The target was a DUF2267 domain-containing protein from Roseobacteraceae.

Target sequence: MSETGLENFDRTLHKTNDWLNDIGDAIGPDKQRQFHALRSVLWALRDRLMIEEAFHLASHLPTLVRGIFWEDYRPAGKPDVFRSREEFLQRVSGALEGAPPMDPEEAARAVFAAMDRHVSGGEMEQVIHLVPEEVRELFPQR

Starting binder sequence: DDDDEEEIAEEIDRIMRRFRPVKRMDFVDEGDFEEELERRVEVYEQLGEELEEIFNEKLGEEEEEQ

In silico complex, binder last:
């Protein structure tokens, strides 16, 4: 039974678990698969954005998700300029290194659906306009 | 503008080098996953806080009254 003195940490973990559960609706109940899908897709998206755009997106993420978003960030050479869906999904696959095999398109759609549910519609519209048109098709229709 | 992004990128890279040695969260037994995430909360929060401080300082977005 957890201590009640960590109410802020409990809320942060609860919010992250809400994202993971939403991702699980698409890829199943394994929390580690859900986490690796989340991290890999966020990293691929982050690396496609200019630094200021990445900061803007990060400001709308819950604290723990934001830390995951920034983990291992290498600003040199960003954004990774590409236009195709296949190149985006290759980045997701690369970030899934070491995980059991996972379909990167399934991961991307699951994570973007979770983002759509937790990030306001105005903020999601801004994110969608920052990615190539072929990547936008991976986001849920509004 | 573009020059500001390069300057910010250098500062970000300096911070990321300090955090890069922290081992990435990998696959663990299912029962340990949430405990591992709990142990990383403070590190993730510190990383986010330091990055936001640099970003805010470079853009001067906040006014301080004291």
């Amino acid at each position: 039974m957890s201590e009640t003195g960590l109410e802020n940490f409990d809320r942060t973990l609860h919010k992250t678990n809400d994202w993971l559960n939403d991702i699980g609706d698409a890829i199943g109940p394994d929390k580690q698969r859900q986490f690796h899908a989340l991290r890999s897709v966020l990293w691929a998206l982050r690396d496609r954005l200019m630094i200021e755009e990445a900061f803007h997106l990060a400001s709308h993420l819950p604290t723990l998700v934001r830390g995951i978003f920034w983990e291992d960030y290498r600003p040199a050479g960003k954004p990774d300029v590409f236009r195709s869906r296949e190149e985006f999904l290759q980045r997701v696959s690369g970030a899934l290194e070491g995980a059991p095999p996972m379909d990167p398109e399934e991961a991307a759609r699951a994570v973007f659906a979770a983002m759509d549910r937790h990030v306001s519609g105005g903020e999601m519209e801004q994110v969608i306009h920052l990615v190539p048109e072929e990547v936008r098709e991976l986001f849920p229709q509004r | 503008d573009d020059d500001d992004e390069e300057e910010i990128a250098e500062e970000i890279d300096r911070i990321m080098r300090r955090f890069r040695p922290v081992k990435r969260m990998d696959f663990v037994d299912e029962g340990d996953f949430e405990e591992e995430l709990e142990r990383r909360v403070e590190v993730y929060e510190q990383l986010g806080e330091e990055l936001e401080e640099i970003f805010n300082e470079k853009l001067g977005e906040e006014e301080e009254e004291q």

All structures and effects described here were computed from predictions of the binding interface, and none was measured.

## Step 1

The binder received p.Glu38Ser and p.Tyr44Gln in helix 2. Glu38 had touched target Leu13, while Tyr44 lay against target Leu64, Gly67, Ile68 and Glu71, hydrogen-bonding to the last. The predicted effect was strongly negative relative to the starting design, which remained the template (the best design so far). No reliable binding pose emerged; losing the well-packed ring was a plausible cause.

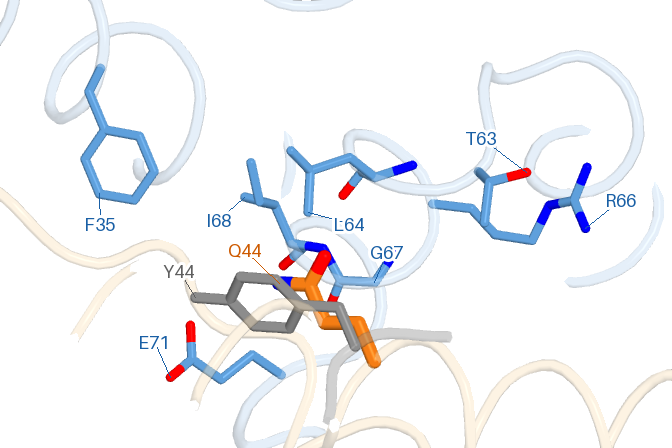
Binder p.Tyr44Gln (old side chain gray, new orange), overlaid on the template pose, with target residues including Leu64, Ile68 and Glu71 in blue. Each close-up shows one of several predicted models, with close polar atoms joined by dashes; the text counts only contacts that most of the models share.

## Step 2

Helix 1 acquired p.Met16Phe and p.Arg20Glu. Met16 had contacted target Glu71, Asp72 and Tyr73; Arg20 had formed a salt bridge with target Asp72, beside Arg74. The pair was expected to reduce affinity greatly. The binder could not be placed confidently, perhaps because of charge repulsion or an ill-fitting ring.

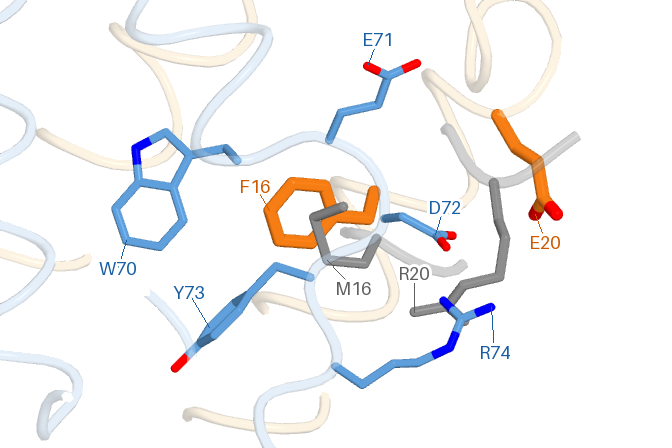
Binder p.Met16Phe and p.Arg20Glu beside target Trp70 through Arg74.

## Step 3

This step combined p.Met25Ile in the connecting loop with p.Phe33Ser in helix 2. Both original residues had touched target Phe35; Met25 also made a backbone hydrogen bond to target Arg39, and Phe33 met target Lys31 and Gln32. The predicted effect was negative. The pose became uncertain, possibly through reduced nonpolar coverage of target Phe35.

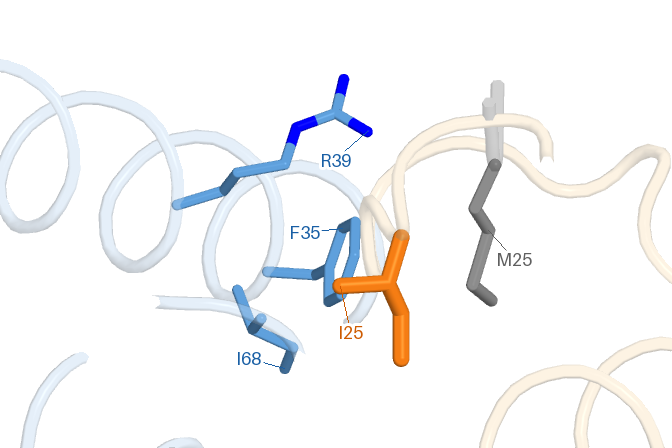
Binder p.Met25Ile, overlaid on the template pose, with target Phe35, Arg39 and Ile68.

## Step 4

The mutations were p.Phe27Trp and p.Phe55Tyr. Loop residue Phe27 had contacted target Gln32, His36, Ala99 and Pro100; binder Phe55, in helix 2, had contacted target Glu52 and Phe55. Together they were expected to enhance affinity, and both entered the template. Trp27 additionally reached target Arg33, suggesting that the larger ring filled its site better, although neither mutation was tested alone. Tyr55 kept only target Phe55, which binder Ile54 now also touched.

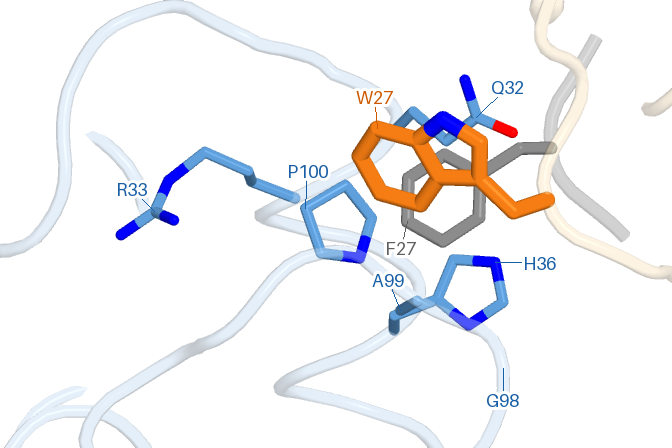
Binder p.Phe27Trp with target Gln32, Arg33, His36 and Pro100.

## Step 5

Next came p.Arg24Leu and p.Tyr44His. Loop residue Arg24 had rested on target Trp43 and paired with target Asp72, while Tyr44 occupied the target's Leu64–Glu71 surface. A large reduction in affinity was expected. No dependable pose was found, plausibly because leucine cannot form a salt bridge and histidine offers less nonpolar surface than tyrosine.

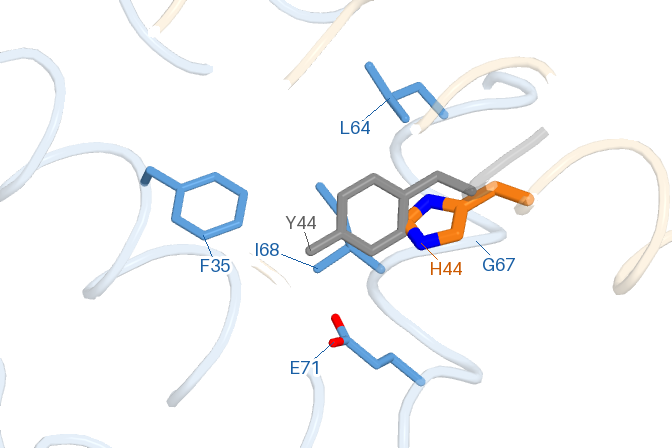
Binder p.Tyr44His with target Leu64, Ile68 and Glu71.

## Step 6

Mutations p.Asp26Trp (loop) and p.Gly48Asp (helix 2) replaced residues that had only grazed the target, at Gln32/His36 and Arg66/Gly67, respectively. Their predicted effect was negative. Trp26 met target Gly98 and Asp48 paired with target Arg66, but binder Trp27 lost target Gln32, Arg33 and Ala99. The added tryptophan may have displaced its neighbor.

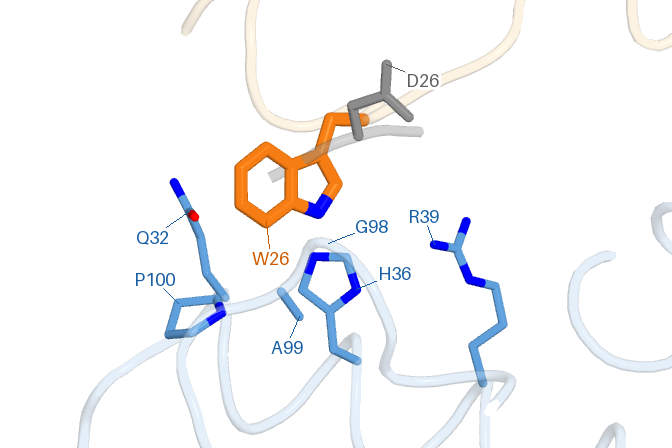
Binder p.Asp26Trp with target Gln32, His36 and Gly98.

## Step 7

The single mutation p.Asp1Ser altered the binder's N terminus, which had no persistent target contact. The predicted effect was positive, and Ser1 was carried forward. It too stayed off the interface, and although binder Val41 gained target Thr12 and Leu13, the contacts offered no direct explanation.

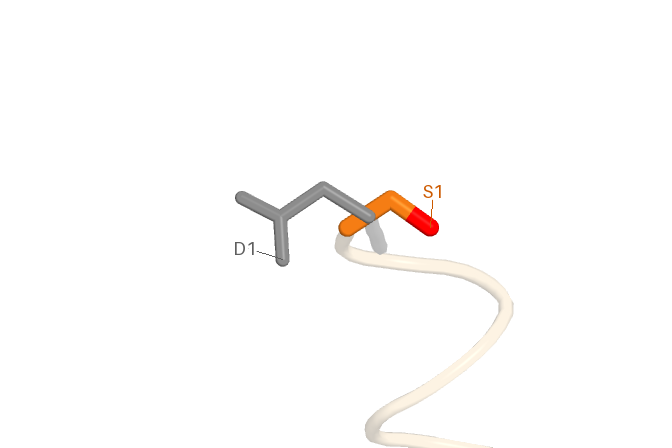
Binder p.Asp1Ser, with no target residue nearby.

## Step 8

Helix 2 received p.Phe33Leu and p.Glu52Lys. Phe33 had touched target Lys31, Gln32 and Phe35; binder Glu52 had touched target Ser59 and formed a salt bridge with target Arg66. The combination was expected to reduce affinity. Leu33 missed target Gln32, and Lys52 lost both partners, so either the smaller side chain or the reversed charge could have been responsible.

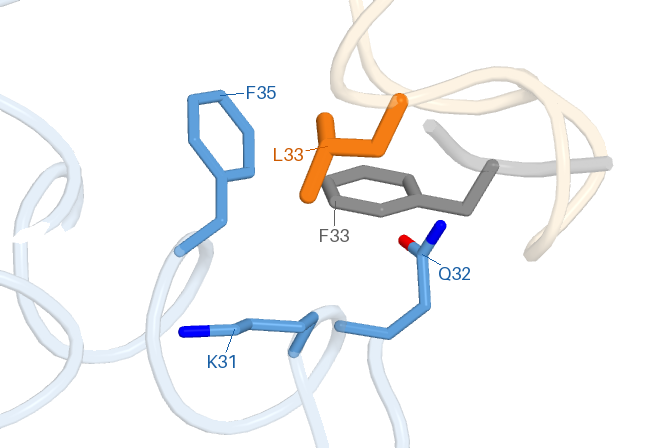
Binder p.Phe33Leu with target Lys31, Gln32 and Phe35.

## Step 9

With p.Met25Trp and p.Tyr44Trp, tryptophan replaced residues that had touched target Phe35 and hydrogen-bonded to target Arg39 and Glu71, respectively. The predicted effect was strongly negative. Both hydrogen bonds disappeared, and binder Arg24 lost target Trp43 and Asp72. The extra bulk probably shifted the loop.

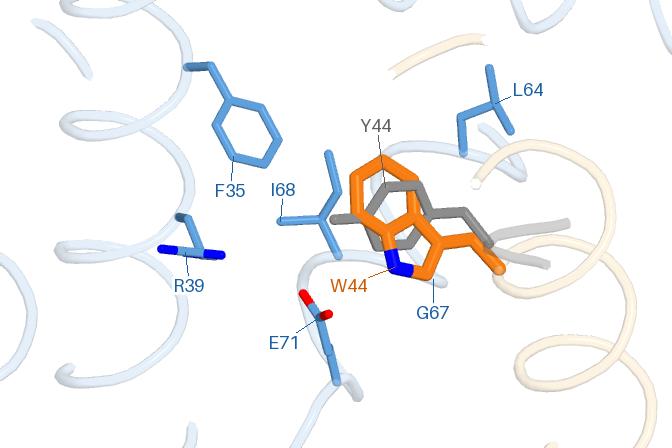
Binder p.Tyr44Trp with target Phe35, Ile68 and Glu71.

## Step 10

Mutations p.Glu45Met and p.Gly48Ala lay a turn apart in helix 2. Glu45 had contacted target Thr63, while Gly48 only brushed target Thr63, Arg66 and Gly67. They were expected to enhance affinity and joined the template. Met45 added target Asn8, Phe9 and Thr12, and Ala48 settled against target Arg66. Together, these nonpolar side chains seemingly filled unused space.

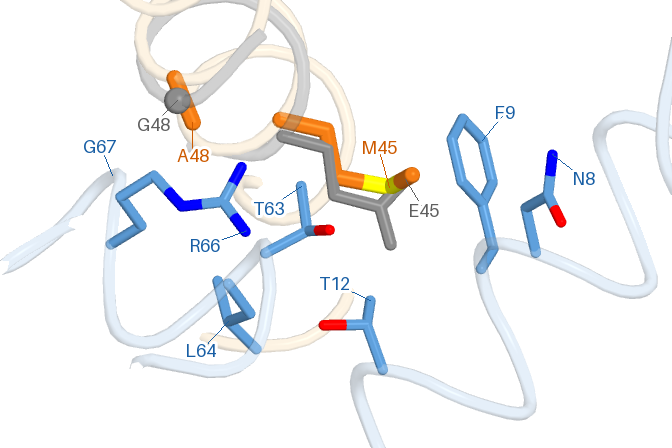
Binder p.Glu45Met and p.Gly48Ala with target Phe9, Thr12, Thr63 and Arg66.

## Step 11

This step paired p.Met16Val with p.Phe33Leu. Met16 had lain against target Glu71 and Asp72, and Phe33 against target Lys31, Gln32 and Phe35. A strongly negative effect was predicted. Val16 exchanged target Glu71 for Tyr73, and Leu33 lost target Gln32. Valine's low helix propensity may have compounded the loss of the ring.

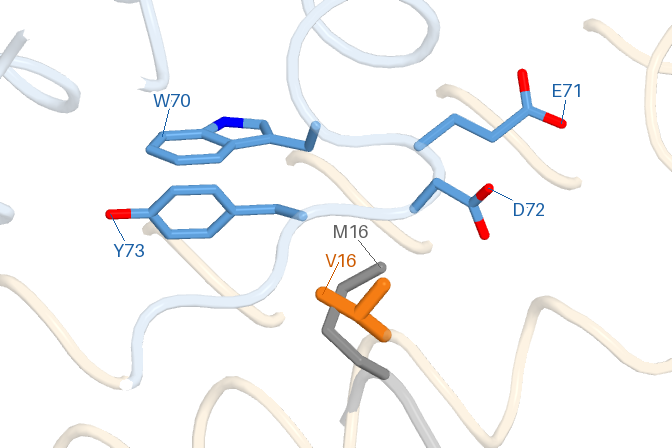
Binder p.Met16Val beside target Trp70 through Tyr73.

## Step 12

Mutation p.Lys58Tyr changed a helix 2 residue without a lasting target partner. The predicted effect was neutral, and the template was retained. Tyr58 likewise found no partner, which probably explained the result.

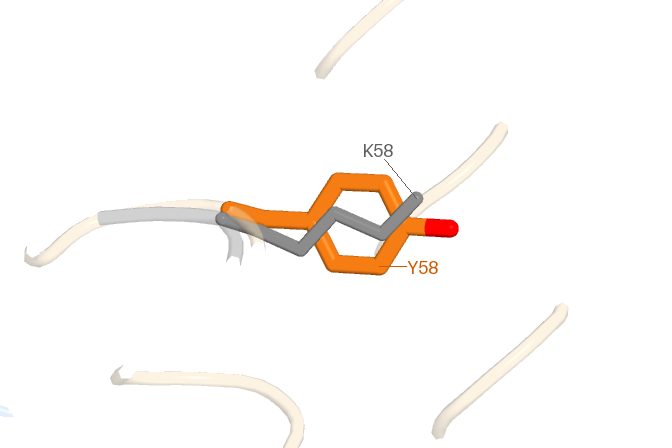
Binder p.Lys58Tyr, with no target residue nearby.

## Step 13

Here p.Lys58Tyr was combined with p.Glu53Gln, also in helix 2; neither original residue had engaged the target. Expected affinity was essentially unchanged, and neither was kept. Both replacements stayed outside the interface, where charge apparently mattered little.

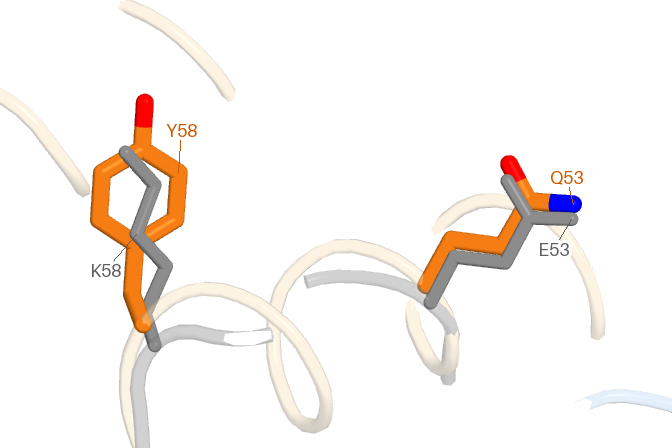
Binder p.Glu53Gln and p.Lys58Tyr, with no target residue nearby.

## Step 14

The binder acquired p.Ala9Val and p.Phe33Leu. Ala9, in helix 1, had touched target Pro75, and Phe33 target Lys31, Gln32 and Phe35. These mutations were expected to reduce affinity sharply. Val9 added target Ala76, but binder Asp13 lost target Pro75 and Leu33 lacked target Gln32. Crowding at one site and looser packing at the other were possible causes.

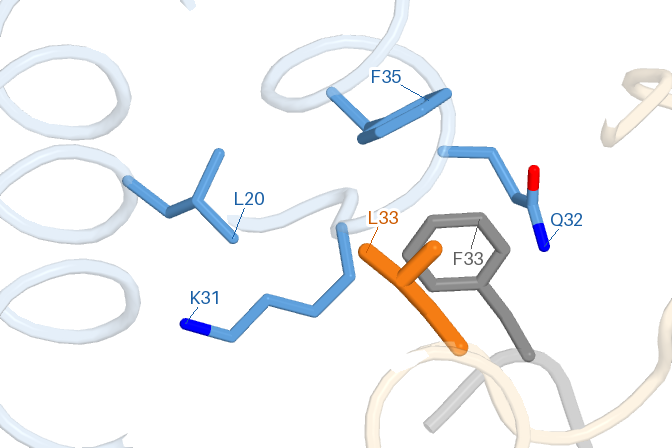
Binder p.Phe33Leu with target Leu20, Lys31, Gln32 and Phe35.

## Step 15

Mutation p.Phe33Leu, at the same site, was paired with p.Leu51Met, where helix 2 had rested on target Phe55 and Trp70. The predicted effect was negative. Both replacements kept their partners, although binder Met16 lost target Glu71 and Asp72, and Trp27 lost target Arg33. The contacts gave no clear cause.

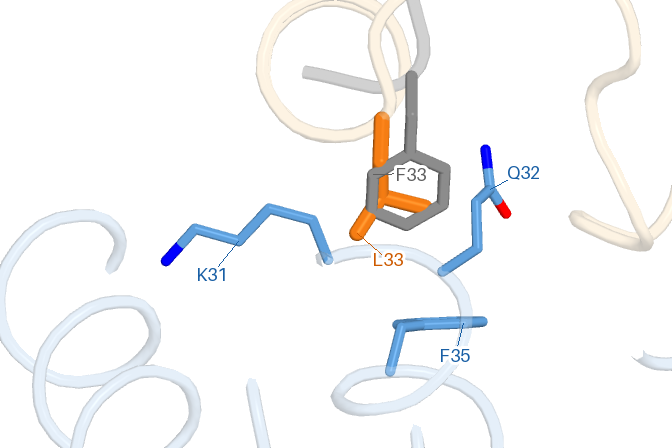
Binder p.Phe33Leu beside target Lys31, Gln32 and Phe35.

## Step 16

This step combined p.Arg20Lys with p.Leu51Met. Arg20 had lain against the like-charged target Arg74, and Leu51 against target Phe55 and Trp70. Little change in affinity was expected, so the template stood. Lys20 disengaged, while Met51 preserved the nonpolar packing. This tolerance suggested that Leu33 had been the liability in step 15.

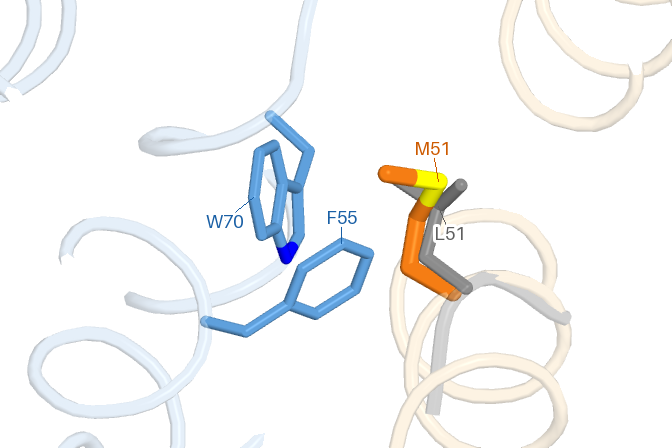
Binder p.Leu51Met with target Phe55 and Trp70.

## Step 17

Helix 2 received p.Phe33Gln and p.Leu37Ala. Both original residues had contacted target Phe35, with Phe33 also meeting target Lys31 and Gln32. The predicted effect was strongly negative. Neither replacement held a contact, and binder Met25 also left target Phe35, consistent with the breakup of a hydrophobic cluster.

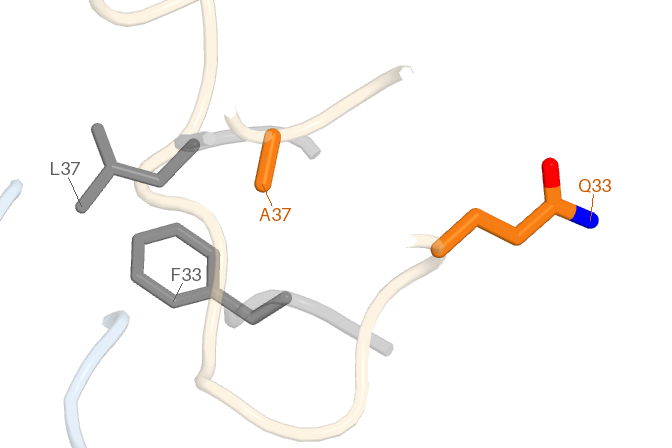
Binder p.Phe33Gln and p.Leu37Ala, with the template overlaid on the variant pose and no target residue near enough to draw.

## Step 18

Mutations p.Glu38Leu and p.Glu42Tyr replaced helix 2 glutamates that had touched target Leu13 and Phe9, respectively. Their predicted effect was neutral, and they were not adopted. Both contacts persisted and Leu38 also reached target Phe9, so extra hydrophobicity here apparently offered little.

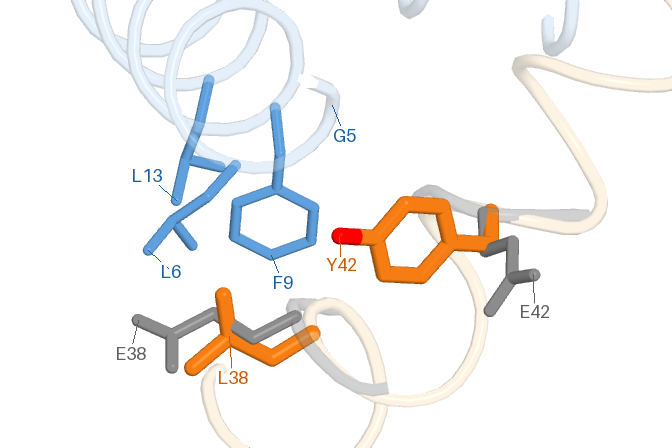
Binder p.Glu38Leu and p.Glu42Tyr with target Gly5, Leu6, Phe9 and Leu13.

## Step 19

The mutations were p.Arg20His and p.Val28Ile. Arg20 had touched target Arg74, and loop residue Val28 had made a backbone hydrogen bond to target Gln32. No appreciable change in affinity was expected, leaving the template in place. His20 had no stable partner, and Ile28 kept the bond, which presumably depended little on its side chain.

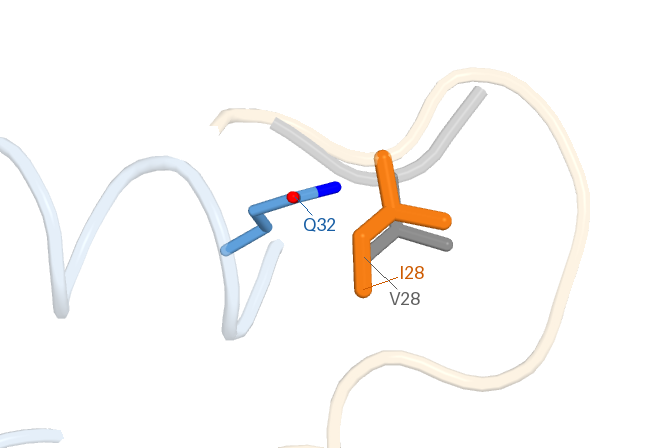
Binder p.Val28Ile with target Gln32.

## Final design and target preferences

The best design was the template from step 10, carrying p.Asp1Ser, p.Phe27Trp, p.Glu45Met, p.Gly48Ala and p.Phe55Tyr. Together, these mutations were expected to enhance affinity greatly over the start.

Final binder sequence: SDDDEEEIAEEIDRIMRRFRPVKRMDWVDEGDFEEELERRVEVYMQLAEELEEIYNEKLGEEEEEQ

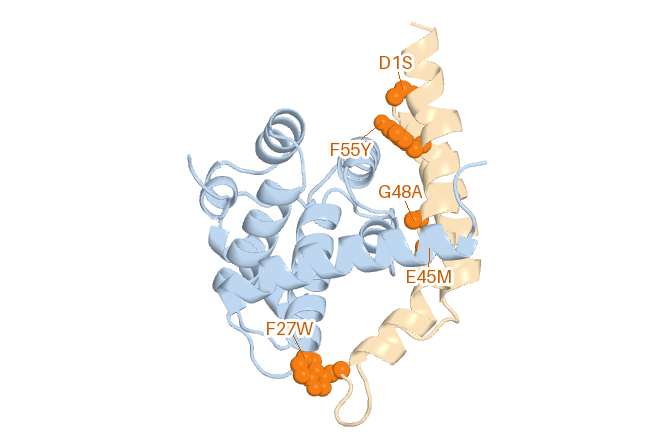
The final complex, with the target pale blue, the binder pale orange and mutated side chains as orange spheres.

The predictions favored binder Phe33, supported by nonpolar Met25 and Leu37, against target Phe35, and binder Tyr44, which combined ring packing with a hydrogen bond to target Glu71. They also favored keeping flexible Met16 and positively charged Arg24 near target Asp72. Gains came with aromatic Trp27 and Tyr55, and with long, nonpolar Met45 beside small Ala48. Leucine or methionine at binder position 51 suited target Phe55 and Trp70, while binder positions 28, 42, 53 and 58 tolerated the replacements tried. Most of these preferences were inferred from paired mutations, and the benefit of Ser1 remained unexplained.

The predictions disfavored binder variants that replaced Phe33 or Tyr44, added bulk at loop positions 25 or 26, or removed the salt bridges from binder Arg24 and Glu52 to target Asp72 and Arg66.